Mutating an antibody Fv against a NifU C-terminal domain protein

The target is the NIF system FeS cluster assembly NifU C-terminal domain-containing protein from the Parcubacteria group.

Target sequence, possibly one domain of the protein: MDVEKEIEQVLVSVRPMLALHRGGVDFVSYDAETKTANLRLTGTCQGCPLADLTLKEGIQDILRQKVAAVERVEAVS

Starting Fv, numbered sequentially along each chain: VH: QVQLQESGPGLVKPSQTLSLTCSFSGFSLSTSGVRVGWIRQPSGKGLEWLAHIDWGDDKYYNPSLKSRLTISKDTSKNQVSLKITSVTAADTAVYFCARIEAFGDKLGSWGQGTLVTVSS VL: DIQMTQSTSSLSASVGDRVTITCRASQSVDNNVNWYQQKPGKAVKLLIYWGFVLQSGVPSRFSGSGSGTDYTLTISSLQQEDFATYFCQQGTPDTSTFGQGTKLEIK

Backbone model:
């Protein structure tokens, strides 16, 4: 399974929890050189300081454990 | 570092109002998504969530206790307070405050707890 | 609301044992289960969140697994400092619900 499909499978699994907070997440791109998944948070916390915390202390931890090719996550607009 | 500390009266007589304060440092309730909650534990028993308050001043209460509970915050002092009216011996417990984190709604940091005894 | 049930109130085990503690939700919770350790005289400590994610600073001998309604916390090789009470918890923006706790005692 390619890296982008593996990332999307993880995002599908977390969307119900994000929806409880009236939020969502979209996959944008994967950078193989930096092993970075670029994501867009949507909804209530789009572009706020908590968005980075959600990415870094939630989604990033899950991706690093489930998708070997991913080391970090960044929010993009 | 994130730290939370509970303070309370130690001893409260039946029918009185129990007042608790959570003082914290290392974070602010002005930060979007941050919540602080209260949990109690009677001796030898499990944990019972009581209430929490969020950065936007929305308040959420355990339905079984809601009529007796009032939660409030003072963001400038980094404090959250809880009142429990009409206390009985069943309210004797260790009371904890904790920071609730958005992802997973998990209690990532807890105070050490304060014992409150309801006795004549 | 969702209820969390830990059917075992206490377990006895020896240092070096593999220990599994279970938690059942009254309905499917999509991995949104967190695990905590409580020792007398110490603040409660988050161990695992989102069913399986190890909290920073928690030893790798702790792990979580499960899906739907059934979740487990596993300690792969029990250490002296692991004798404690363990709670599962499920939360939403509006509520928080704990299991009854499982006390892990020295055999």
């Amino acid at each position: 399974m390619d890296v982008e499909k593996e990332i999307e499978q993880v995002l599908v699994s977390v969307r119900p929890m994000l929806a409880l907070h009236r939020g969502g997440v979209d996959f944008v791109s994967y950078d193989a050189e930096t092993k970075t998944a670029n994501l867009r948070l949507t909804g209530t916390c789009q572009g706020c300081p908590l968005a980075d915390l959600t990415l870094k202390e939630g989604i990033q931890d899950i991706l690093r454990q489930k998708v070997a090719a991913v080391e970090r996550v960044e929010a993009v607009s | 570092q994130v730290q939370l500390q509970e303070s309370g009266p130690g001893l409260v007589k039946p029918s009185q109002t129990l007042s608790l304060t959570c003082s914290f440092s290392g974070f602010s309730l002005s930060t979007s998504g941050v919540r602080v909650g209260w949990i109690r534990q009677p001796s030898g028993k499990g944990l019972e969530w009581l209430a929490h308050i969020d950065w936007g001043d929305d308040k959420y209460y355990n339905p079984s206790l809601k009529s007796r509970l009032t939660i409030s915050k003072d963001t400038s002092k980094n404090q959250v307070s809880l009142k429990i009216t009409s206390v009985t011996a069943a309210d004797t417990a260790v009371y904890f405050c904790a920071r609730i984190e958005a992802f997973g709604d998990k209690l990532g940091s807890w105070g050490q707890g304060t014992l409150v005894t309801v006795s004549s | 609301d969702i209820q969390m049930t830990q059917s075992t109130s206490s377990l006895s085990a020896s240092v070096g044992d593999r220990v599994t503690i279970t938690c059942r939700a009254s309905q499917s919770v999509d991995n949104n289960v967190n695990w905590y350790q409580q020792k007398p005289g110490k603040a409660v400590k988050l161990l695992i969140y989102w069913g399986f994610v190890l909290q920073s600073g928690v030893p790798s001998r702790f792990s979580g697994s499960g899906s739907g309604t059934d979740y487990t916390l596993t300690i792969s090789s029990l250490q002296q400092e692991d004798f404690a009470t363990y709670f599962c918890q499920q939360g939403t923006p509006d509520t928080s619900t704990f299991g009854q706790g499982t006390k892990l005692e020295i055999k």

All the structures and binding outcomes here are computed predictions, not measurements.

1. The starting Fv is the first template, and its light Val53, in CDR-L2, rests against target Asp61. Is it true that mutating light Val53 to Lys would leave binding unaffected? No, predicted binding drops sharply, and the template stays. The mutant has no reliable pose, so contacts cannot explain the loss. Lysine can pair with aspartate, but this spot may not accommodate so long a charged side chain.

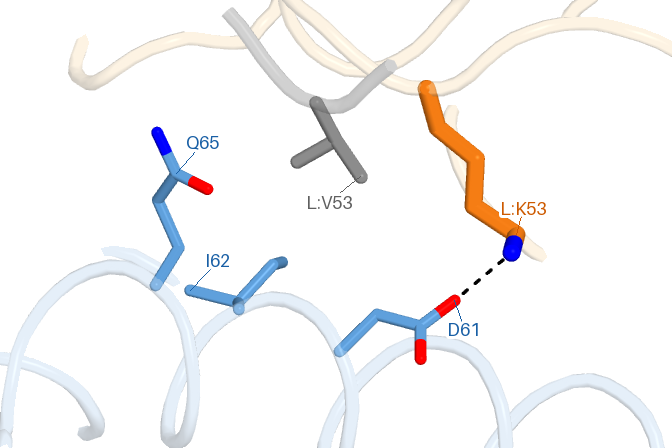
Light Val53 to Lys near target Asp61, Ile62 and Gln65, with the old side chain gray, the new one orange and target residues blue. In every panel, a dashed line is a polar contact in that particular model; the description keeps to bonds found in a majority of the models.

2. Heavy Phe103, in CDR-H3, packs against target Met17, Gly58, Ile59 and Ile62, while light Leu54, in CDR-L2, grazes target Gln65. Would heavy Phe103 to Met with light Leu54 to Tyr improve, impair or maintain binding? The pair is predicted to maintain it and is not kept. Heavy Met103 touches target Met17, Thr54 and Gly58, and light Tyr54 lies against target Gln65 with a backbone hydrogen bond. Light Trp50 also shifts from target Val14 and Ile62 toward Ser13 and Pro16. A flexible hydrophobic side chain may be able to stand in for the ring, at least in this combination.

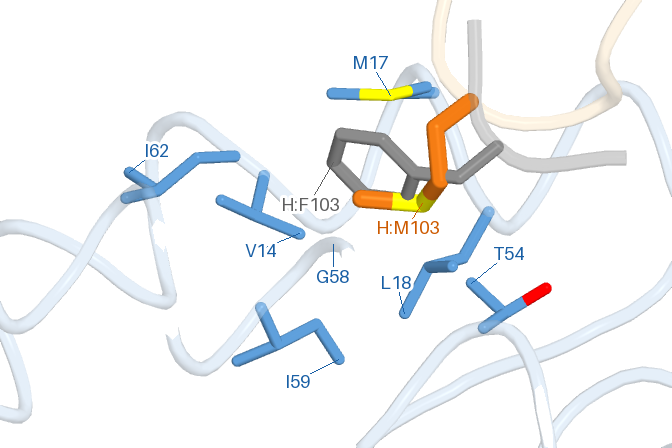
Heavy Phe103 to Met among target Met17, Thr54, Gly58, Ile59 and Ile62.

3. Light Val53 contacts target Asp61. Is light Val53 to Ser expected to enhance or reduce affinity? It is expected to do neither, so valine stays. Serine only brushes target Ile62 and Gln65, while light Asp30 gains contact with target Pro16 and light Leu54 a backbone hydrogen bond to target Gln65. Valine's packing seems to be minor or easily offset.

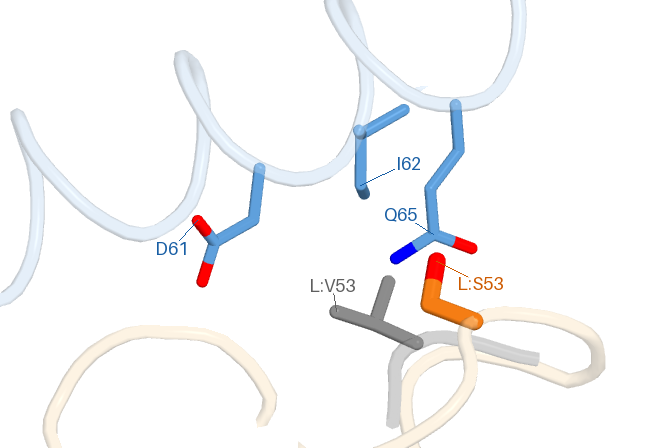
Light Val53 to Ser beside target Asp61, Ile62 and Gln65.

4. Light Phe52, in CDR-L2, lies across the helical target residues Ile62, Gln65 and Lys66. Is light Phe52 to Thr tolerated without loss of affinity? Yes, modelled affinity is about the same, and the template is unchanged. Threonine keeps only a glancing contact with target Lys66, but light Val53 and Leu54 gain contacts with target Ile62 and Gln65, which may compensate for the missing ring.

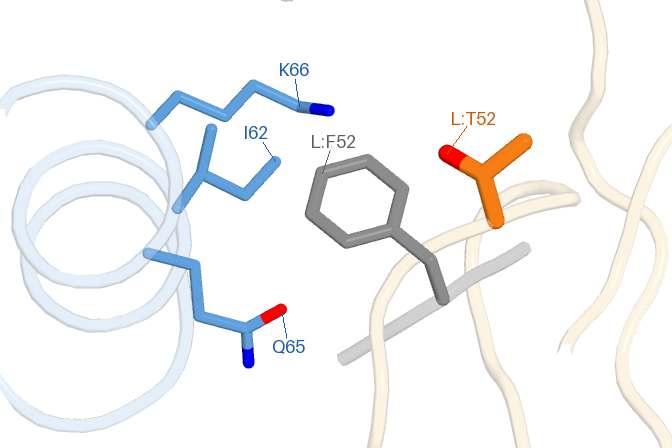
Light Phe52 to Thr beside target Ile62, Gln65 and Lys66.

5. Light Leu54 just reaches target Gln65. Is it true that light Leu54 to Tyr, on its own, would leave binding unaffected? Yes, predicted binding is essentially unaffected, and leucine stays. Tyrosine packs against target Gln65 and makes a backbone hydrogen bond to it. That bond also forms with leucine in other rounds, so the ring appears to add little.

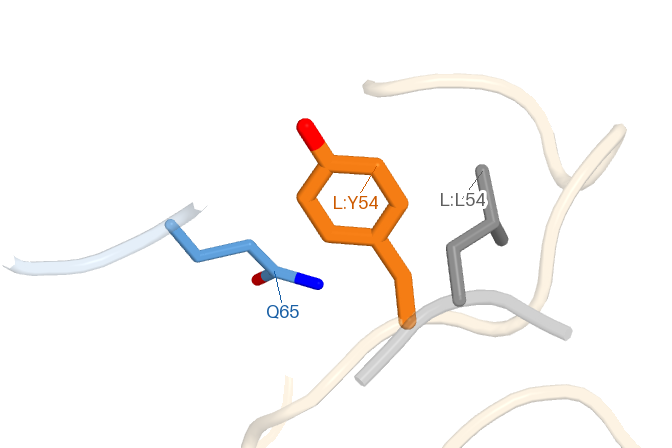
Light Leu54 to Tyr beside target Gln65.

6. Light Pro93, in CDR-L3, sits against the helical target residues Leu20 and His21. Would light Pro93 to Asn improve, impair or maintain binding? It is predicted to impair binding and is dropped. Asparagine only skims target His21, and heavy Ala102 and Asp105 both lose their hydrogen bonds to that histidine. Proline's compact, rigid ring probably helps seat it between the two antibody chains.

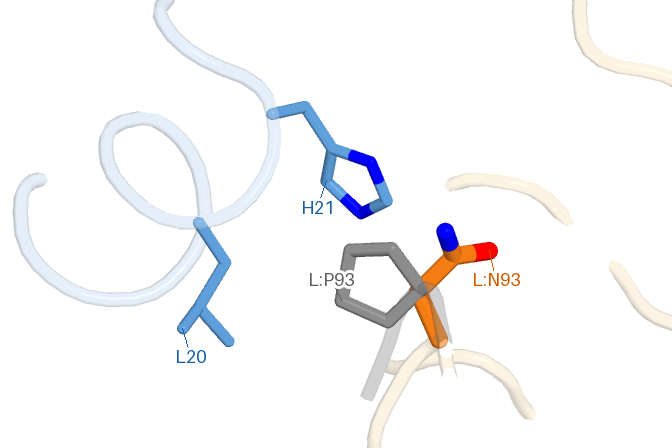
Light Pro93 to Asn beside target Leu20 and His21.

7. The template retains light Pro93 against target Leu20 and His21. Is light Pro93 to Tyr expected to enhance or reduce affinity? It is expected to reduce it greatly, so proline stays. No dependable pose emerges to show why, though the aromatic ring may be too bulky for the space proline fills.

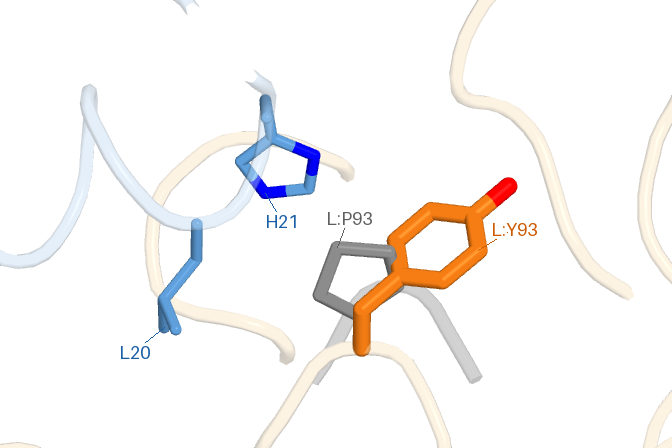
Light Pro93 to Tyr beside target Leu20 and His21.

8. Heavy Asp105, in CDR-H3, hydrogen-bonds to target His21. Is heavy Asp105 to Gln tolerated without loss of affinity? No, predicted affinity falls, and the mutation is discarded. Glutamine loses the bond and makes only faint contact with the histidine. A short carboxylate probably offers better geometry and charge for this partner than a longer, neutral amide.

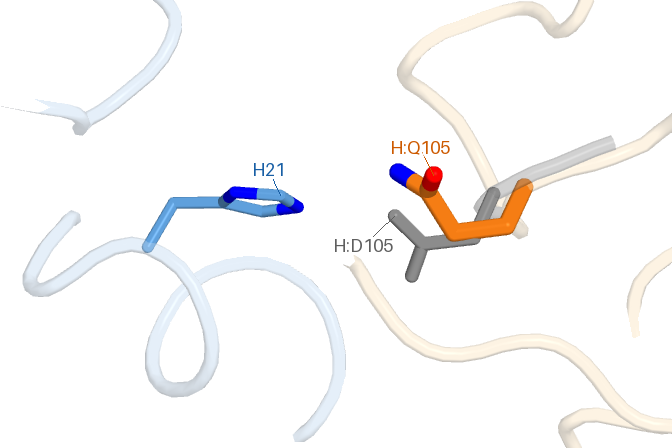
Heavy Asp105 to Gln beside target His21.

9. Heavy Asp105 again starts out bonded to target His21. Is it true that heavy Asp105 to Thr would leave binding unaffected? No, computed binding drops, and aspartate stays. Threonine makes no lasting target contact, and heavy Ala102 loses its backbone bond to target His21 too. With round 8, this suggests that polarity alone is not enough here.

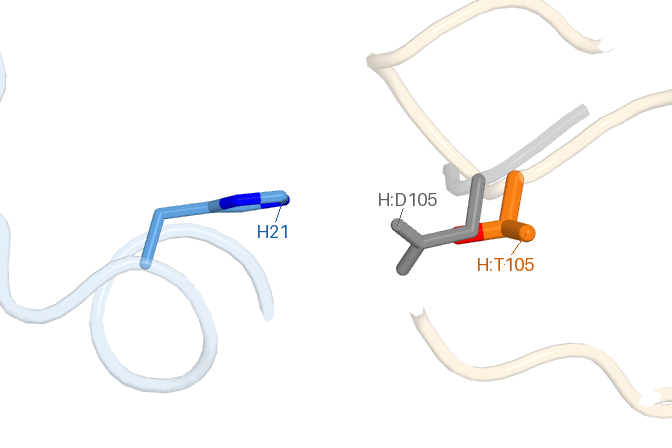
Heavy Asp105 to Thr with target His21.

10. Heavy Gly56, in CDR-H2, has no stable target contact, and light Val53 touches target Asp61. Would heavy Gly56 to Asp with light Val53 to Thr improve, impair or maintain binding? They are predicted to maintain it, and neither is kept. Heavy Asp56 also stays off the target, while light Thr53 packs against target Ile62. A salt bridge appears between heavy Arg99 and target Glu57, without evident net benefit. Threonine plausibly fits because it is shaped like valine.

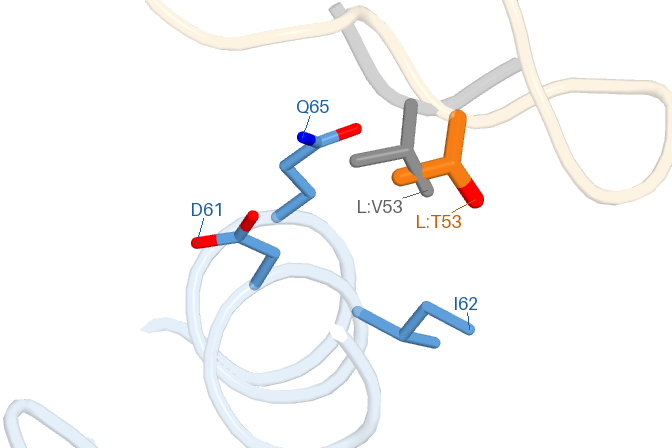
Light Val53 to Thr beside target Asp61, Ile62 and Gln65.

11. Light Pro93 still touches target Leu20 and His21. Is light Pro93 to His expected to enhance or reduce affinity? It is expected to reduce it, and the template stays. The pose is too uncertain to read contacts from. Since asparagine, tyrosine and histidine all fare worse, proline's shape or its restraint on the loop probably matters.

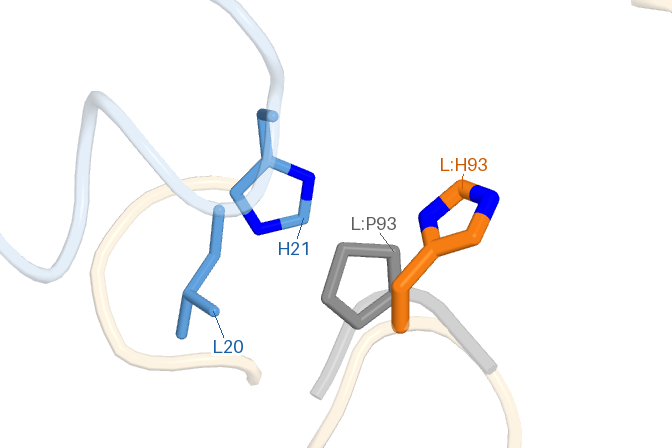
Light Pro93 to His beside target Leu20 and His21.

12. Heavy Ala102, in CDR-H3, makes a backbone hydrogen bond to target His21. Is heavy Ala102 to Val tolerated without loss of affinity? Yes, and predicted affinity even improves, making this the new template. Valine keeps the bond and adds packing against target His21 and Pro49. Its extra carbons apparently fill space that alanine leaves empty.

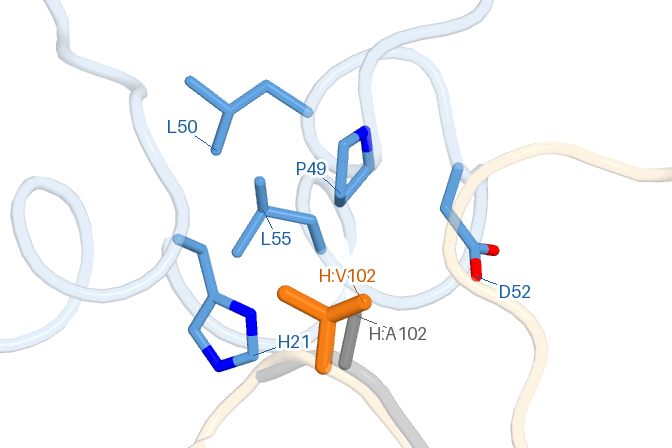
Heavy Ala102 to Val among target His21, Pro49, Leu50, Asp52 and Leu55.

13. Heavy Val102 now touches target His21 and Pro49 and holds that backbone bond. Is it true that heavy Val102 to Leu would leave binding unaffected? No, predicted binding rises, and leucine enters the template. It packs against target His21, Ala51 and Leu55, while heavy Thr31 gains contact with target Leu50. The longer hydrophobic reach seems to outweigh losing the backbone bond and the contact with target Pro49.

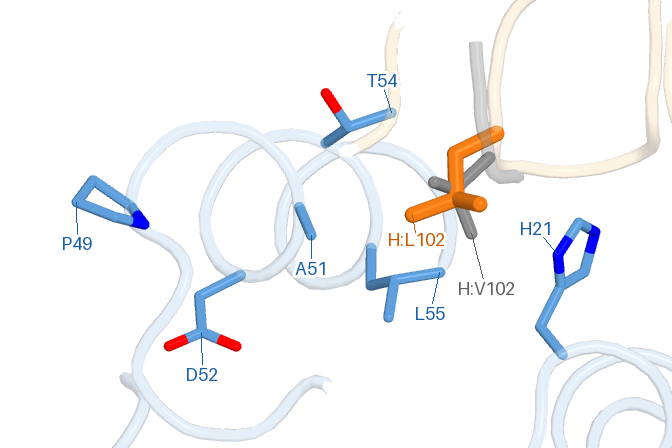
Heavy Val102 to Leu among target His21, Pro49, Ala51 and Leu55.

14. In CDR-L2, light Trp50 covers target Val14, Met17 and Ile62, and light Gly51 has no persistent contact. Would light Trp50 to Leu with light Gly51 to Tyr improve, impair or maintain binding? They are predicted to improve it, and both join the template. Light Leu50 keeps the contact with target Met17, and light Tyr51 packs against and hydrogen-bonds to target Ser13. Heavy Phe103 reaches target Leu18 and light Asp30 reaches target Pro16 and Leu20, while some light-chain contacts with target Asp61 and Ile62 disappear. The Fv may settle better against the helix bearing target Met17, but neither mutation can be credited alone.

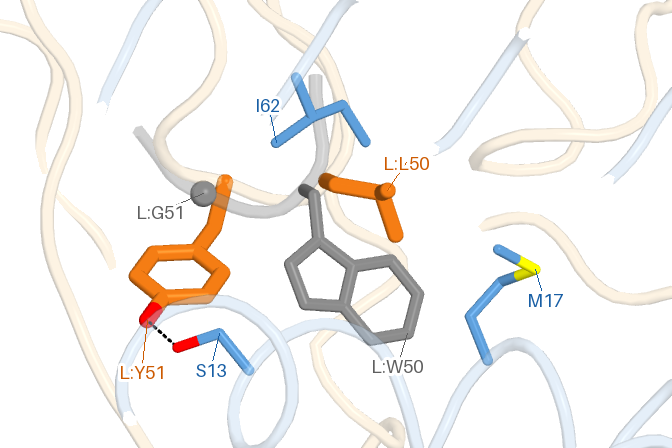
Light Trp50 to Leu and light Gly51 to Tyr near target Ser13, Met17 and Ile62, with the old binder laid onto the new pose.

15. Heavy Gly104, in CDR-H3, grazes target Met17. Is heavy Gly104 to Ile expected to enhance or reduce affinity? It is expected to reduce it severely, so glycine stays. Isoleucine does pack against target Met17, but heavy Leu102 loses target His21 and Leu55. A branched side chain probably distorts a loop that depends on glycine's small size or flexibility.

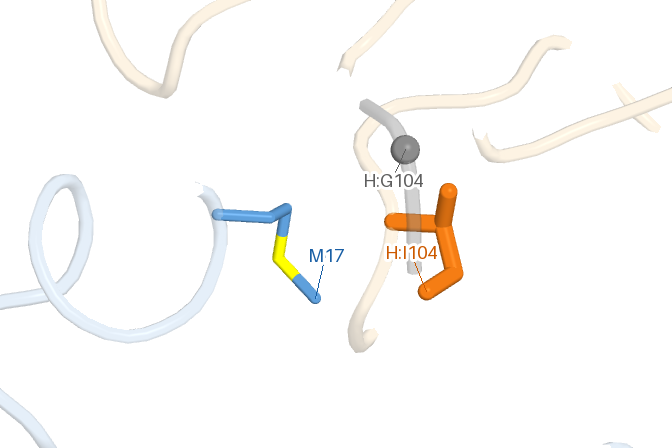
Heavy Gly104 to Ile beside target Met17.

16. Heavy Ser32, in CDR-H1, touches Cys48 in a target loop. Light Phe52 now lies against target Ser13 and Lys66, with a backbone hydrogen bond to the latter. Are heavy Ser32 to Tyr and light Phe52 to His tolerated together without loss of affinity? Yes, modelled affinity is about level, and neither is adopted. Heavy Tyr32 packs against target Leu50, Ala51 and Thr54. Light His52 keeps the old contacts and hydrogen-bonds to target Ser13, which light Tyr51 releases. The pair seems mostly to exchange one set of contacts for another.

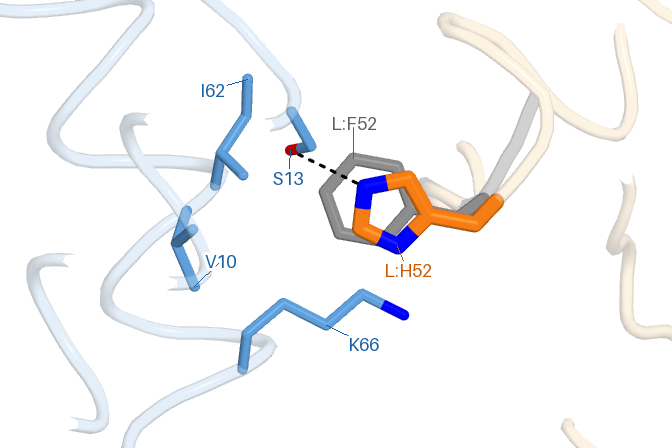
Light Phe52 to His among target Val10, Ser13, Ile62 and Lys66.

17. Heavy Trp55, in CDR-H2, has no stable target contact, and light Leu50 rests on target Met17. Is it true that heavy Trp55 to Leu with light Leu50 to Asp would leave binding unaffected? No, predicted binding drops steeply, and both are discarded. Heavy Leu55 remains out of contact, and light Asp50 only brushes target Ser13, Val14 and Met17. Contacts with target Leu18, Leu20 and the Ser13 backbone are lost elsewhere. A charge facing this hydrophobic patch is the likelier cause, though the round does not separate the two mutations.

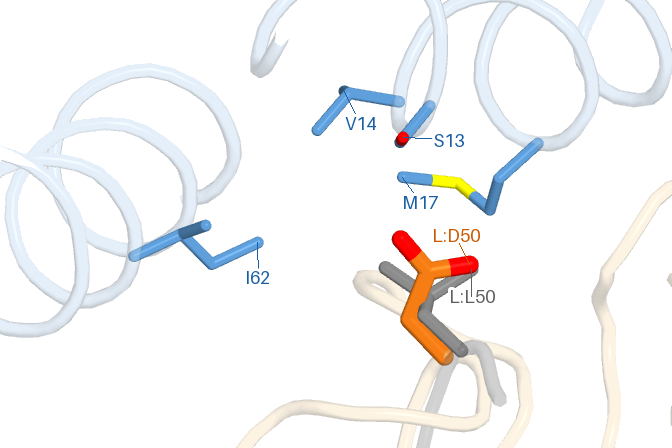
Light Leu50 to Asp among target Ser13, Val14, Met17 and Ile62.

18. Heavy Glu101, in CDR-H3, lies near the like-charged target Glu57 in the starting Fv but has no lasting contact in the template. Would heavy Glu101 to Asp improve, impair or maintain binding? It is predicted to maintain binding and is not kept. Aspartate has no regular contact either, so shortening the side chain while keeping its charge probably changes little.

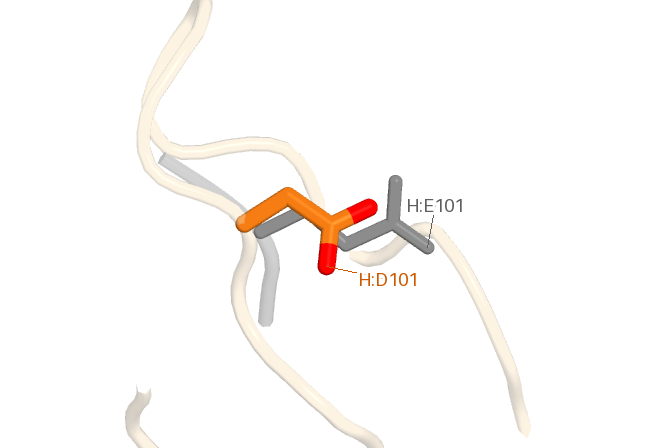
Heavy Glu101 to Asp, with no target residue near enough to be drawn.

The best design is the template from round 14, carrying heavy Ala102 to Leu, light Trp50 to Leu and light Gly51 to Tyr. It is predicted to bind far better than the starting Fv, and its interface is modelled with confidence.

Final Fv: VH: QVQLQESGPGLVKPSQTLSLTCSFSGFSLSTSGVRVGWIRQPSGKGLEWLAHIDWGDDKYYNPSLKSRLTISKDTSKNQVSLKITSVTAADTAVYFCARIELFGDKLGSWGQGTLVTVSS VL: DIQMTQSTSSLSASVGDRVTITCRASQSVDNNVNWYQQKPGKAVKLLIYLYFVLQSGVPSRFSGSGSGTDYTLTISSLQQEDFATYFCQQGTPDTSTFGQGTKLEIK

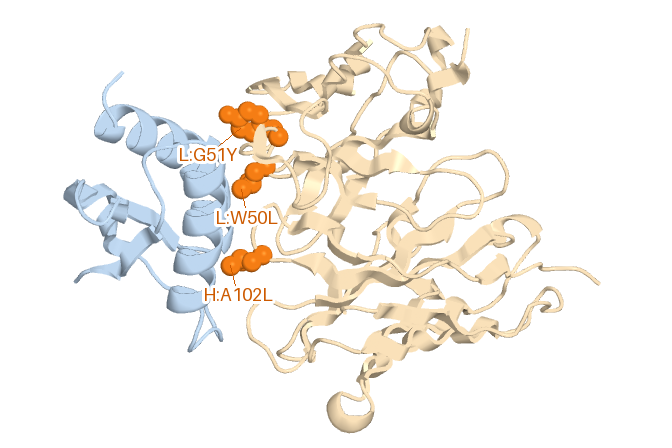
The whole final complex, with the target pale blue, the binder pale orange and the side chains that differ from the start as orange spheres.

The predictions favor a binder that lays hydrophobic side chains on the target's helices and surrounds target His21. In CDR-H3, they favor leucine over valine or alanine at heavy 102, spanning target His21 and Leu55. Next come a large hydrophobic residue at heavy 103, against target Met17 and Gly58, glycine at heavy 104, and aspartate at heavy 105 to hydrogen-bond to the histidine.

On the light chain, they favor Pro93 against target Leu20 and His21, and the pairing of light Leu50 on target Met17 with light Tyr51 on target Ser13. Light positions 52 to 54 accept several substitutions without predicted gain. The changes to avoid are lysine at light 53, bulk at heavy 104, neutral polar replacements for heavy Asp105, loss of light Pro93 and, probably, a negative charge at light 50.